Interviewer: The target is the glycosyl transferase family 28 C-terminal domain-containing protein from Candidatus Diapherotrites archaeon.
Target sequence: MQKIIFIAVGTHPMQFNRLLEEIDKLIGNKKLVGNIFAQTGYSTYAPKHCKYSKFLDFGAFKKRMKSADLIITHGGEGIIGTALQMSKKMIIVPRLKKFNEHTNDHQLEITKAVASAGNAIAVYDIAELENALKQINEIKLKQTAHAKGIIKIIEGFLNEK
Starting binder sequence: RSEEDVEEYEIKTKDGNIVKIKIYWDENSGGYVIDIKATKRELSDEERRKIIIYILLGYLSQQ

The two are predicted to dock like this:
């Protein structure tokens, strides 16, 4: 059975070619093998070795997320939350201001927090993506729950001082 | 949720602020959104990021 791999750069209106180029290189060199589909968004690089679409409607996006064995994505809270709700393994490559991928570096904080908690490996230097692909196979997937239990913790945080 | 779930929460703080959190699919952006609004006092960017992180970690906290 071939692994289903969904790559999502998100819909932020800046490019994320750094991720797409490395993914495409790894597919072409047989370092990444599977049934691979990429959502490329506003990126200008078009993968040569996998199927892709710029944008997906809700039904298509949800179907890609549900069927995936591995999600490789940016540090967007929306897709990360969706993947966690579905108990999916993730490799997270945060968008960085220095590469003109985002207007700020806020994805770094979210990425670090989620990767330390489970189900995800963070990749900050794109050259490490190949190693992360090997490591993600060894992750024990945690089953996840609805977020409603966390609301009291948020309330406590908001009431500090 | 994966089935058009809209999660909505409301928190009333000791200082009288009301913070509303909504998680939903946004058709215009083509993705899920965590929307955080405050009624009396705006939240700082740091507060917003921490709330987002708490929500994401909440999906894992029951392990």
């Amino acid at each position: 059975m071939q692994k289903i791999i969904f790559i999502a750069v998100g819909t932020h209106p800046m490019q994320f070619n750094r991720l797409l180029e490395e993914i495409d290189k790894l597919i072409g060199n047989k370092k990444l093998v599977g049934n691979i589909f990429a959502q490329t968004g506003y990126s200008t690089y078009a993968p040569k070795h996998c199927k892709y679409s710029k944008f997906l409607d809700f039904g298509a996006f949800k179907k890609r997320m549900k069927s995936a064995d591995l999600i490789i994505t940016h540090g967007g809270e929306g897709i990360i939350g969706t993947a966690l709700q579905m108990s999916k393994k993730m490799i997270i490559v945060p968008r960085l201001k220095k590469f003109n991928e985002h207007t700020n570096d806020h994805q770094l904080e979210i990425t670090k927090a989620v990767a330390s908690a489970g189900n995800a490996i963070a990749v900050y230097d794109i050259a490490e993506l190949e190693n992360a692909l090997k490591q993600i196979n060894e992750i024990k997937l945690k089953q996840t729950a609805h977020a409603k239990g966390i609301i009291k913790i948020i309330e406590g945080f908001l009431n500090e001082k | 949720r994966s089935e058009e779930d809209v999660e909505e929460y409301e928190i009333k703080t000791k200082d009288g602020n009301i913070v509303k959190i909504k998680i939903y699919w946004d058709e215009n952006s083509g993705g899920y959104v965590i929307d955080i609004k405050a009624t009396k006092r705006e939240l700082s960017d740091e507060e917003r990021r921490k709330i987002i992180i708490y929500i994401l970690l909440g999906y894992l906290s029951q392990q």
Every structure and binding outcome discussed here is computed, not measured, and may be mistaken. The first mutant has two changes in the binder's helix, I52Y and I53L. I'd welcome your opinion on whether they push the affinity up or down.

Designer: Down, and by a wide margin, in the prediction, so the starting design remains the current lead. There, binder I52 lies against target E77, while I53 touches target E109, I110 and A113. The mutant gives no docked arrangement that can be trusted, so there are no new contacts to read. Tyrosine is much bulkier than isoleucine and may not fit at 52, but the two changes can't be separated.

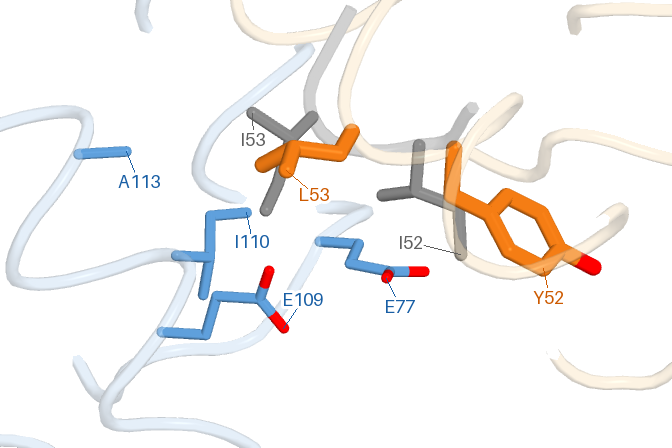
Close-up of binder changes I52Y and I53L, old side chains gray and new ones orange, with target E77, E109, I110 and A113 in blue. Only one of the repeated predictions is pictured each time, with dashes for its possible hydrogen bonds; the text goes by what most predictions agree on, which may be fewer bonds.

Interviewer: Next, I53V together with Y59N, near the end of the same helix. How does this mutant compare with the current lead in its binding to the target?

Designer: It is predicted to bind worse. Binder Y59 lies against target G81, L84, Q85, H146 and A147, and its backbone bonds to the backbone of A145. N59 only grazes A145 and A147. V53 keeps A113 but loses E109 and I110. Asparagine has no aromatic ring, which probably costs contact area, though the smaller V53 may share the blame.

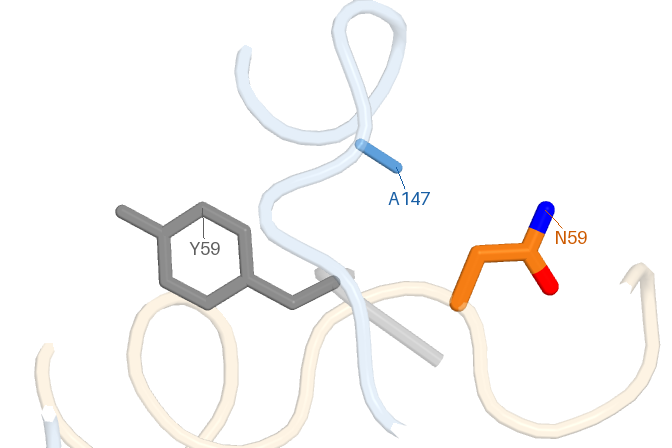
Close-up of binder change Y59N beside target A147, with the old binder laid onto the new pose.

Interviewer: Now I11W, on the binder's first strand, with Y59L. Does predicted binding rise?

Designer: No, the prediction has it falling. Binder I11 sits among target I151, I154, E155 and L158, and Y59 has the contacts I just described. Again the model settles on no reliable pose, so the new side chains can't be placed. Leucine stays hydrophobic at 59 but gives up tyrosine's ring and hydroxyl, while tryptophan may be too large at 11. Either could be responsible.

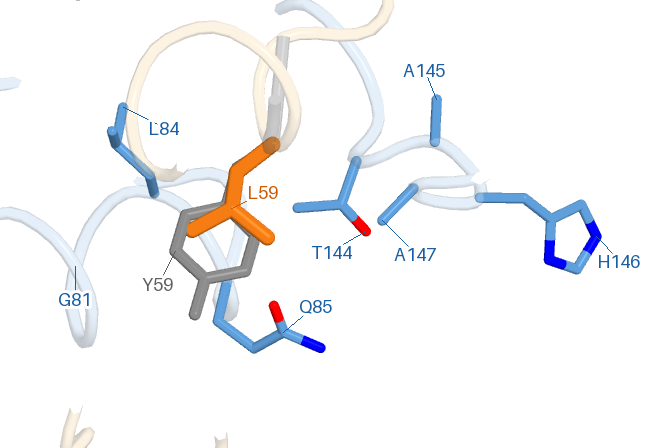
Close-up of binder change Y59L, with target G81, L84, Q85, T144, A145, H146 and A147.

Interviewer: Take W25Q, on the second strand, with Y59G. If this mutant were built, would it beat the current lead?

Designer: Probably not; the two are predicted to be about even, and the lead stays. Binder W25 packs against target F58 and F61, whereas Q25 just grazes Q85, and G59 has no lasting contact. The binder also shifts: Y32 reaches G81 and Q85, and Y54 reaches I150, while I34 and L56 both lose E77. Those new contacts may offset the losses, but the contacts alone don't explain a tie.

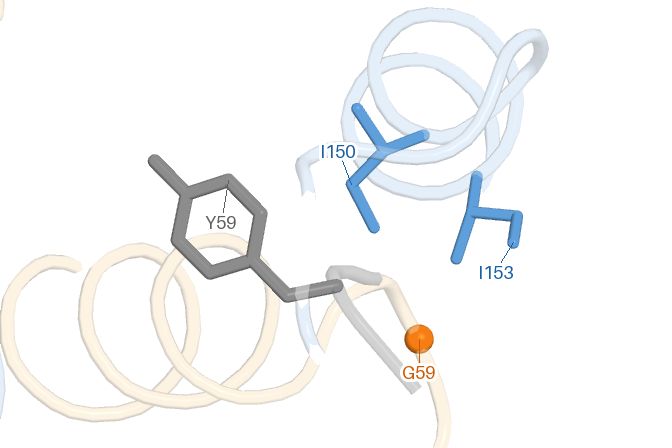
Close-up of binder change Y59G near target I150 and I153, with the old binder laid onto the new pose.

Interviewer: What about S2N, in the loop at the binder's start, with L56M in the helix? Up or down?

Designer: Down, and steeply, by the prediction. Binder S2 has no steady contact with the target, but L56 nestles against target E77, I80 and V114. No dependable pose emerges for the mutant. Methionine is hydrophobic too, so the contacts don't say why the predicted loss is so large. Suspicion falls on position 56, without proof.

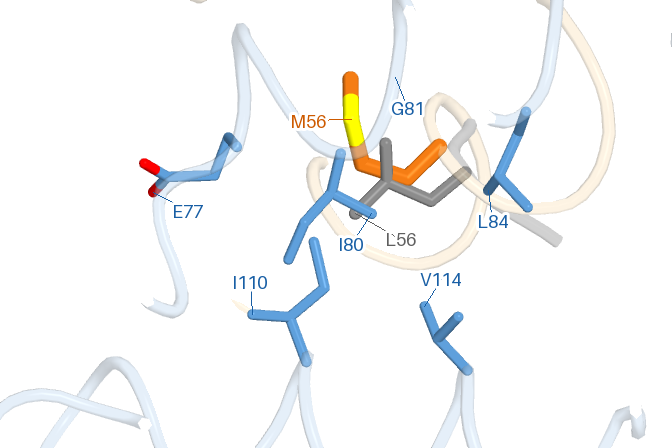
Close-up of binder change L56M, with target E77, I80, G81, L84, I110 and V114.

Interviewer: Two loop changes now, D26S and Y32T. How does the mutant compare with the current lead?

Designer: It is predicted to bind better, and it becomes the current lead. Binder Y32 packs on target G78 and T82. T32 packs on G81 instead, and its backbone bonds to G78 and T82. Its side chain also hydrogen-bonds to T82 and Q85. S26 only brushes F58, where D26 touched nothing. Elsewhere, the side chains of E7 and Y9 gain bonds to the backbones of A147 and K148. A small, polar threonine seems to suit this spot, though D26S may contribute.

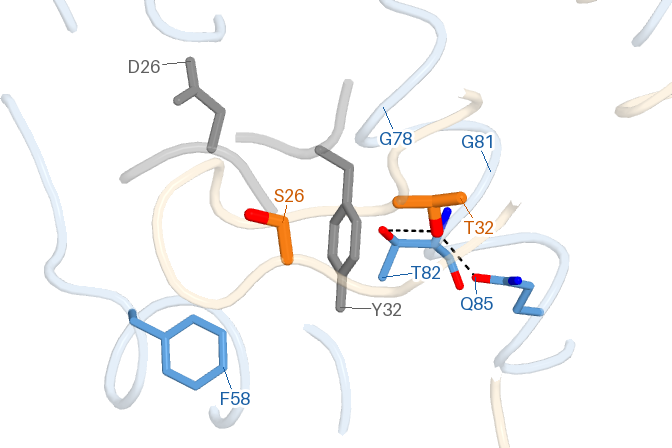
Close-up of binder changes Y32T and D26S, with target F58, G78, G81, T82 and Q85.

Interviewer: On that new lead, E7Y on the first strand and Y59V in the helix. Does predicted binding rise?

Designer: No, it is expected to fall. In the lead, binder E7 packs on target H146 and its side chain bonds to the backbone of A147; Y7 holds nothing steadily. Y59 packs on L84, Q85, A145, H146 and A147 and hydrogen-bonds to Q85, while V59 only skims I150. Valine's side chain can't form a hydrogen bond, which probably hurts, but E7Y loses contacts as well.

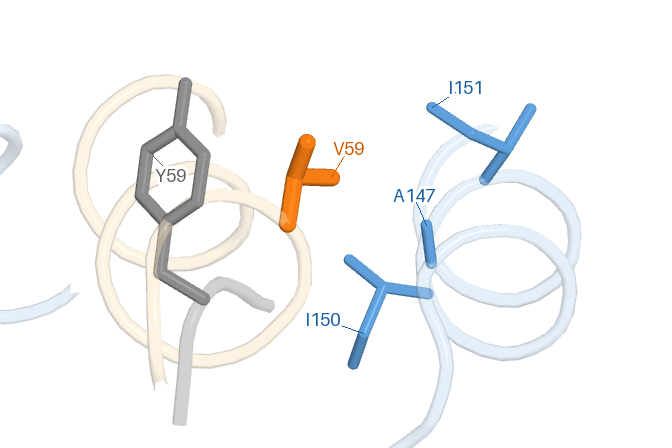
Close-up of binder change Y59V near target A147, I150 and I151, with the old binder laid onto the new pose.

Interviewer: Then G30V, in the loop after the second strand, and Q62N, near the binder's end. Would this mutant beat the current lead?

Designer: Most likely, yes, according to the prediction, so both changes are carried forward. Binder G30 barely meets target F61, while V30 packs on both T11 and F61. Q62 touches nothing steadily, and N62 rests on Q143. Valine offers F61 a hydrophobic side chain that glycine lacks, a plausible reason for the gain, but the pair arrives together.

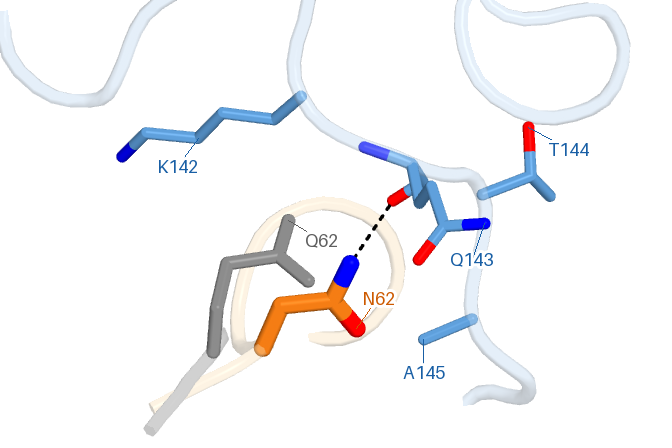
Close-up of binder change Q62N, with target K142, Q143, T144 and A145.

Interviewer: The next mutant returns position 62 to glutamine, N62Q, and adds K14M in a loop. Is the affinity pushed up or down?

Designer: Neither direction, it seems; the prediction is about level, and the current lead keeps K14 and N62. Binder K14 packs on target N159 and bonds to it through its backbone, and M14 does the same. Q62 loses Q143. That contact may therefore be worth little, unless K14M hides a small loss.

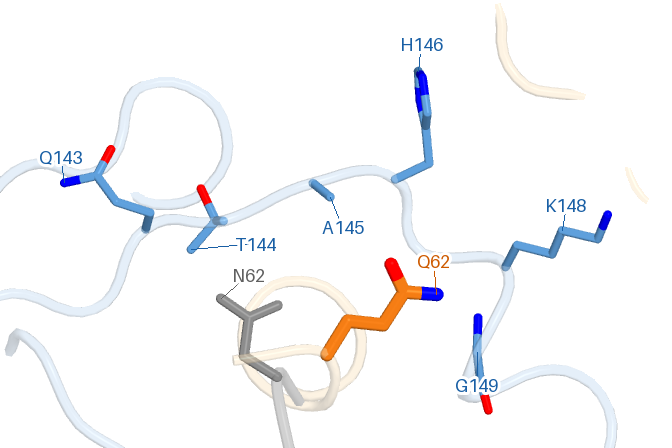
Close-up of binder change N62Q, with target Q143, T144, A145, H146, K148 and G149.

Interviewer: A single change now: D5N, in the loop before the first strand. How does it compare with the current lead?

Designer: It is predicted to bind better, and it takes over as the current lead. Since D5N is alone, the predicted gain is its own. Binder D5 has no steady contact, and N5 merely grazes target Q85. Nearby, E4 now packs on F58, while W25 lets go of F61. Losing a negative charge may help, but such modest contact shifts don't really explain the gain.

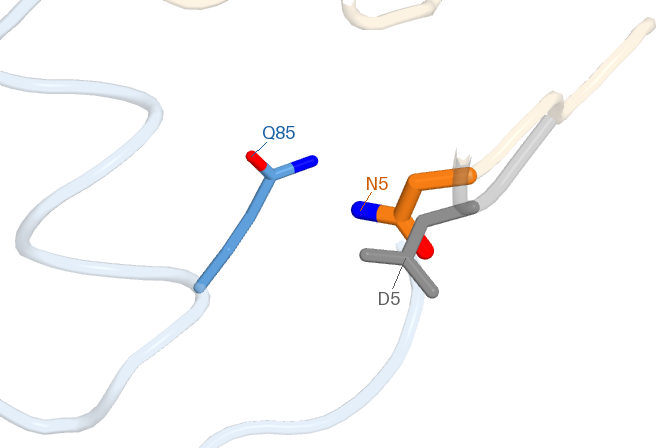
Close-up of binder change D5N beside target Q85.

Interviewer: Now E27K and G31P, both in the loop between the second and third strands. Does predicted binding rise?

Designer: No, it falls sharply in the prediction. Binder E27 packs on target F58, and G31 lightly touches F61, G78, I79 and T82. The mutant has no pose worth reading. Proline is far more rigid than glycine and may disturb the loop, but E27K also reverses a charge, so the cause stays open.

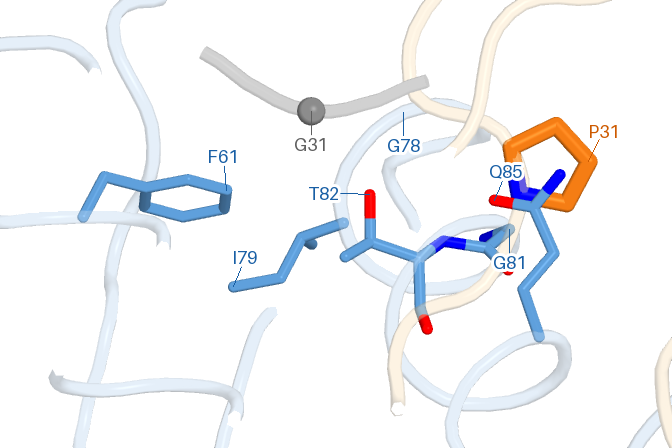
Close-up of binder change G31P, laid onto the earlier pose, with target F61, G78, I79, G81, T82 and Q85.

Interviewer: Consider W25T on the second strand with L56T in the helix. Would that mutant beat the current lead?

Designer: Probably not; it is predicted to fall far short. Binder W25 now packs on target F58, K62, T82 and M86 and hydrogen-bonds to Q85. L56 packs on E77, I80, L84 and V114. With both replaced, no convincing pose survives. Threonine is smaller and less hydrophobic than leucine, and much smaller than tryptophan, so both sites probably lose packing.

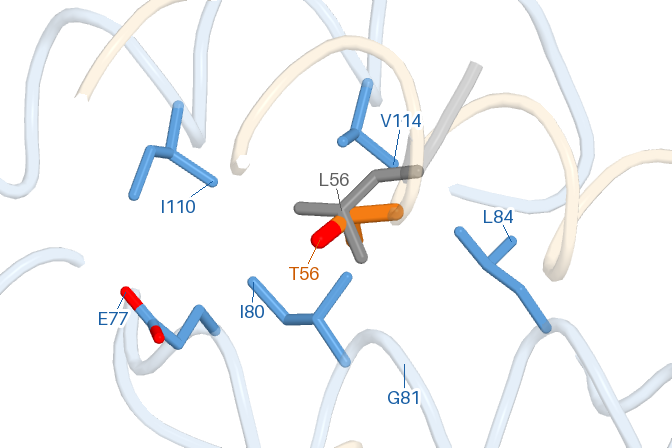
Close-up of binder change L56T, laid onto the earlier pose, with target E77, I80, G81, L84, I110 and V114.

Interviewer: E47W, at the start of the helix, with L56H. Up or down?

Designer: Down, and heavily, in the prediction. Binder E47 packs on target F157, and L56 sits in the mostly hydrophobic patch I just described. The model can't place the mutant with any confidence. A polar histidine probably suits I80, L84 and V114 poorly, though the bulky W47 could also be at fault.

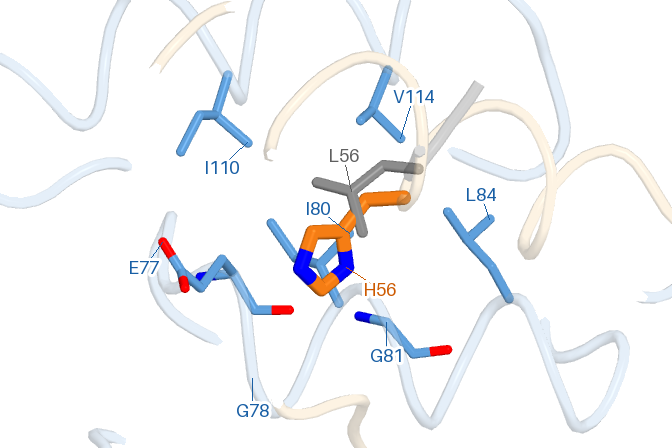
Close-up of binder change L56H, laid onto the earlier pose, with target E77, G78, I80, G81, L84, I110 and V114.

Interviewer: Y9W on the first strand, with Y59G again. How does it compare with the current lead?

Designer: It is predicted to bind far worse. Binder Y9 packs on target A147, K148 and I151, and its side chain bonds to the backbone of K148. W9 moves to I150, I151 and I154 without that bond. G59 only brushes I150 and I153, giving up Y59's packing and its hydrogen bond to Q85. E4 loses its salt bridge with K62 too. Glycine has no side chain to fill the gap, but Y9W may matter as much.

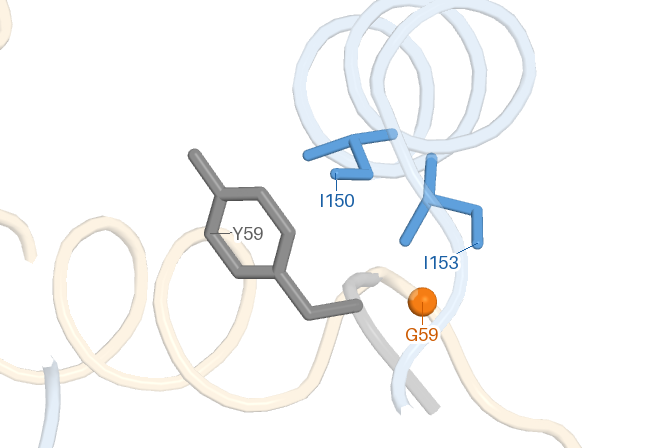
Close-up of binder change Y59G near target I150 and I153, with the old binder laid onto the new pose.

Interviewer: T32L in the loop and L56F in the helix. Does predicted binding rise?

Designer: No, the prediction is a drop. Binder L32 keeps its backbone bonds to target G78 and T82, but T32's side-chain bonds to T82 and Q85 vanish, since leucine's side chain can't hydrogen-bond. F56 actually touches more of the target, adding G81 and I110. The lost bonds are the likelier reason, though phenylalanine's extra bulk could also carry a cost.

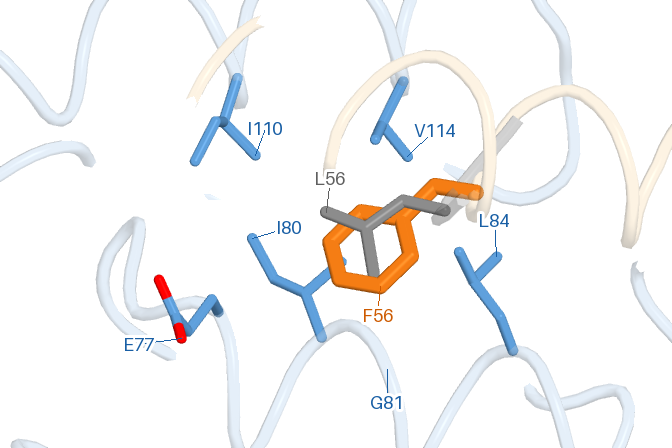
Close-up of binder change L56F, with target E77, I80, G81, L84, I110 and V114.

Interviewer: And E4Y, in the loop at the binder's start, with I55A in the helix. If built, would it beat the current lead?

Designer: Probably not; it is predicted to fall short. Binder E4 packs on target F58 and forms a salt bridge with K62; Y4 keeps only F58. I55 packs on A147 and I154, while A55 just grazes I150. Y9 also loses K148. Tyrosine lacks the negative charge that pairs with K62, and alanine is smaller than isoleucine, so either change could weaken binding.

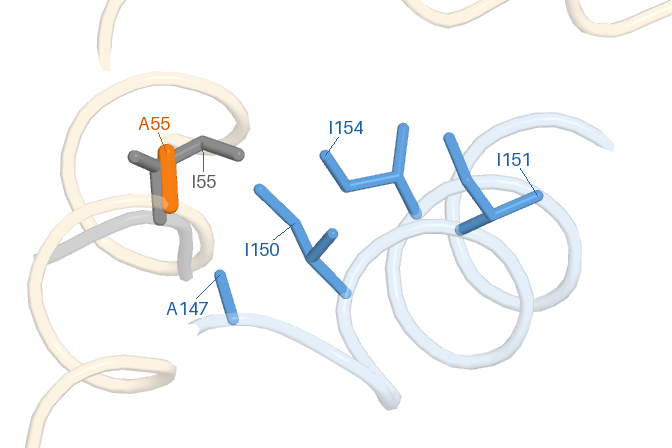
Close-up of binder change I55A, with target A147, I150, I151 and I154.

Interviewer: So which design comes out best overall?

Designer: The D5N mutant, which also carries D26S, Y32T, G30V and Q62N. It is predicted to bind far better than the starting design.
Best binder sequence: RSEENVEEYEIKTKDGNIVKIKIYWSENSVGTVIDIKATKRELSDEERRKIIIYILLGYLSNQ

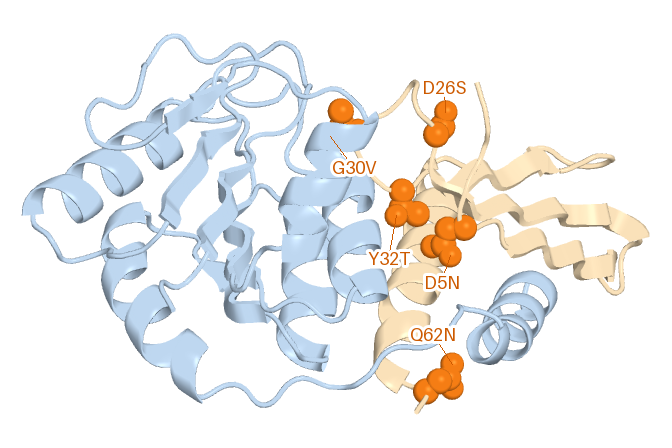
The whole complex, target pale blue and binder pale orange, with the side chains that differ from the start as orange spheres.

Interviewer: What does this target want from a binder?

Designer: The predictions favor a hydrophobic helix face. Binder L56 belongs against target I80, L84 and V114; methionine, threonine, histidine and phenylalanine all appear in weaker mutants, though always beside another change. I51 and Y54 cover I154 and F157, and I11 on the first strand meets I151, I154 and L158.

Around that core, polarity and charge need matching. Position 32 favors a small side chain that can hydrogen-bond to T82 and Q85, as threonine does. E4 pairs with K62, R49 and K50 pair with E109, and the side chains of E7 and Y9 reach the backbones of A147 and K148. At position 5, asparagine is favored over aspartate, the one preference here that a single change isolates.

Keep tyrosine at 59, where it packs along L84 to A147 and bonds to Q85. No replacement improves the prediction, although glycine there, paired with W25Q, ties with the starting design. That tie also leaves W25's value uncertain, despite its broad contacts in the best design. V30 against F61 looks useful but unproven alone, and position 62 seems to matter little.

The predictions advise against polar or undersized side chains in the hydrophobic patch, and against tryptophan at 9 or 11. They also caution against proline at 31 and against losing the charge at E4, with the doubt that each was tried only alongside another change.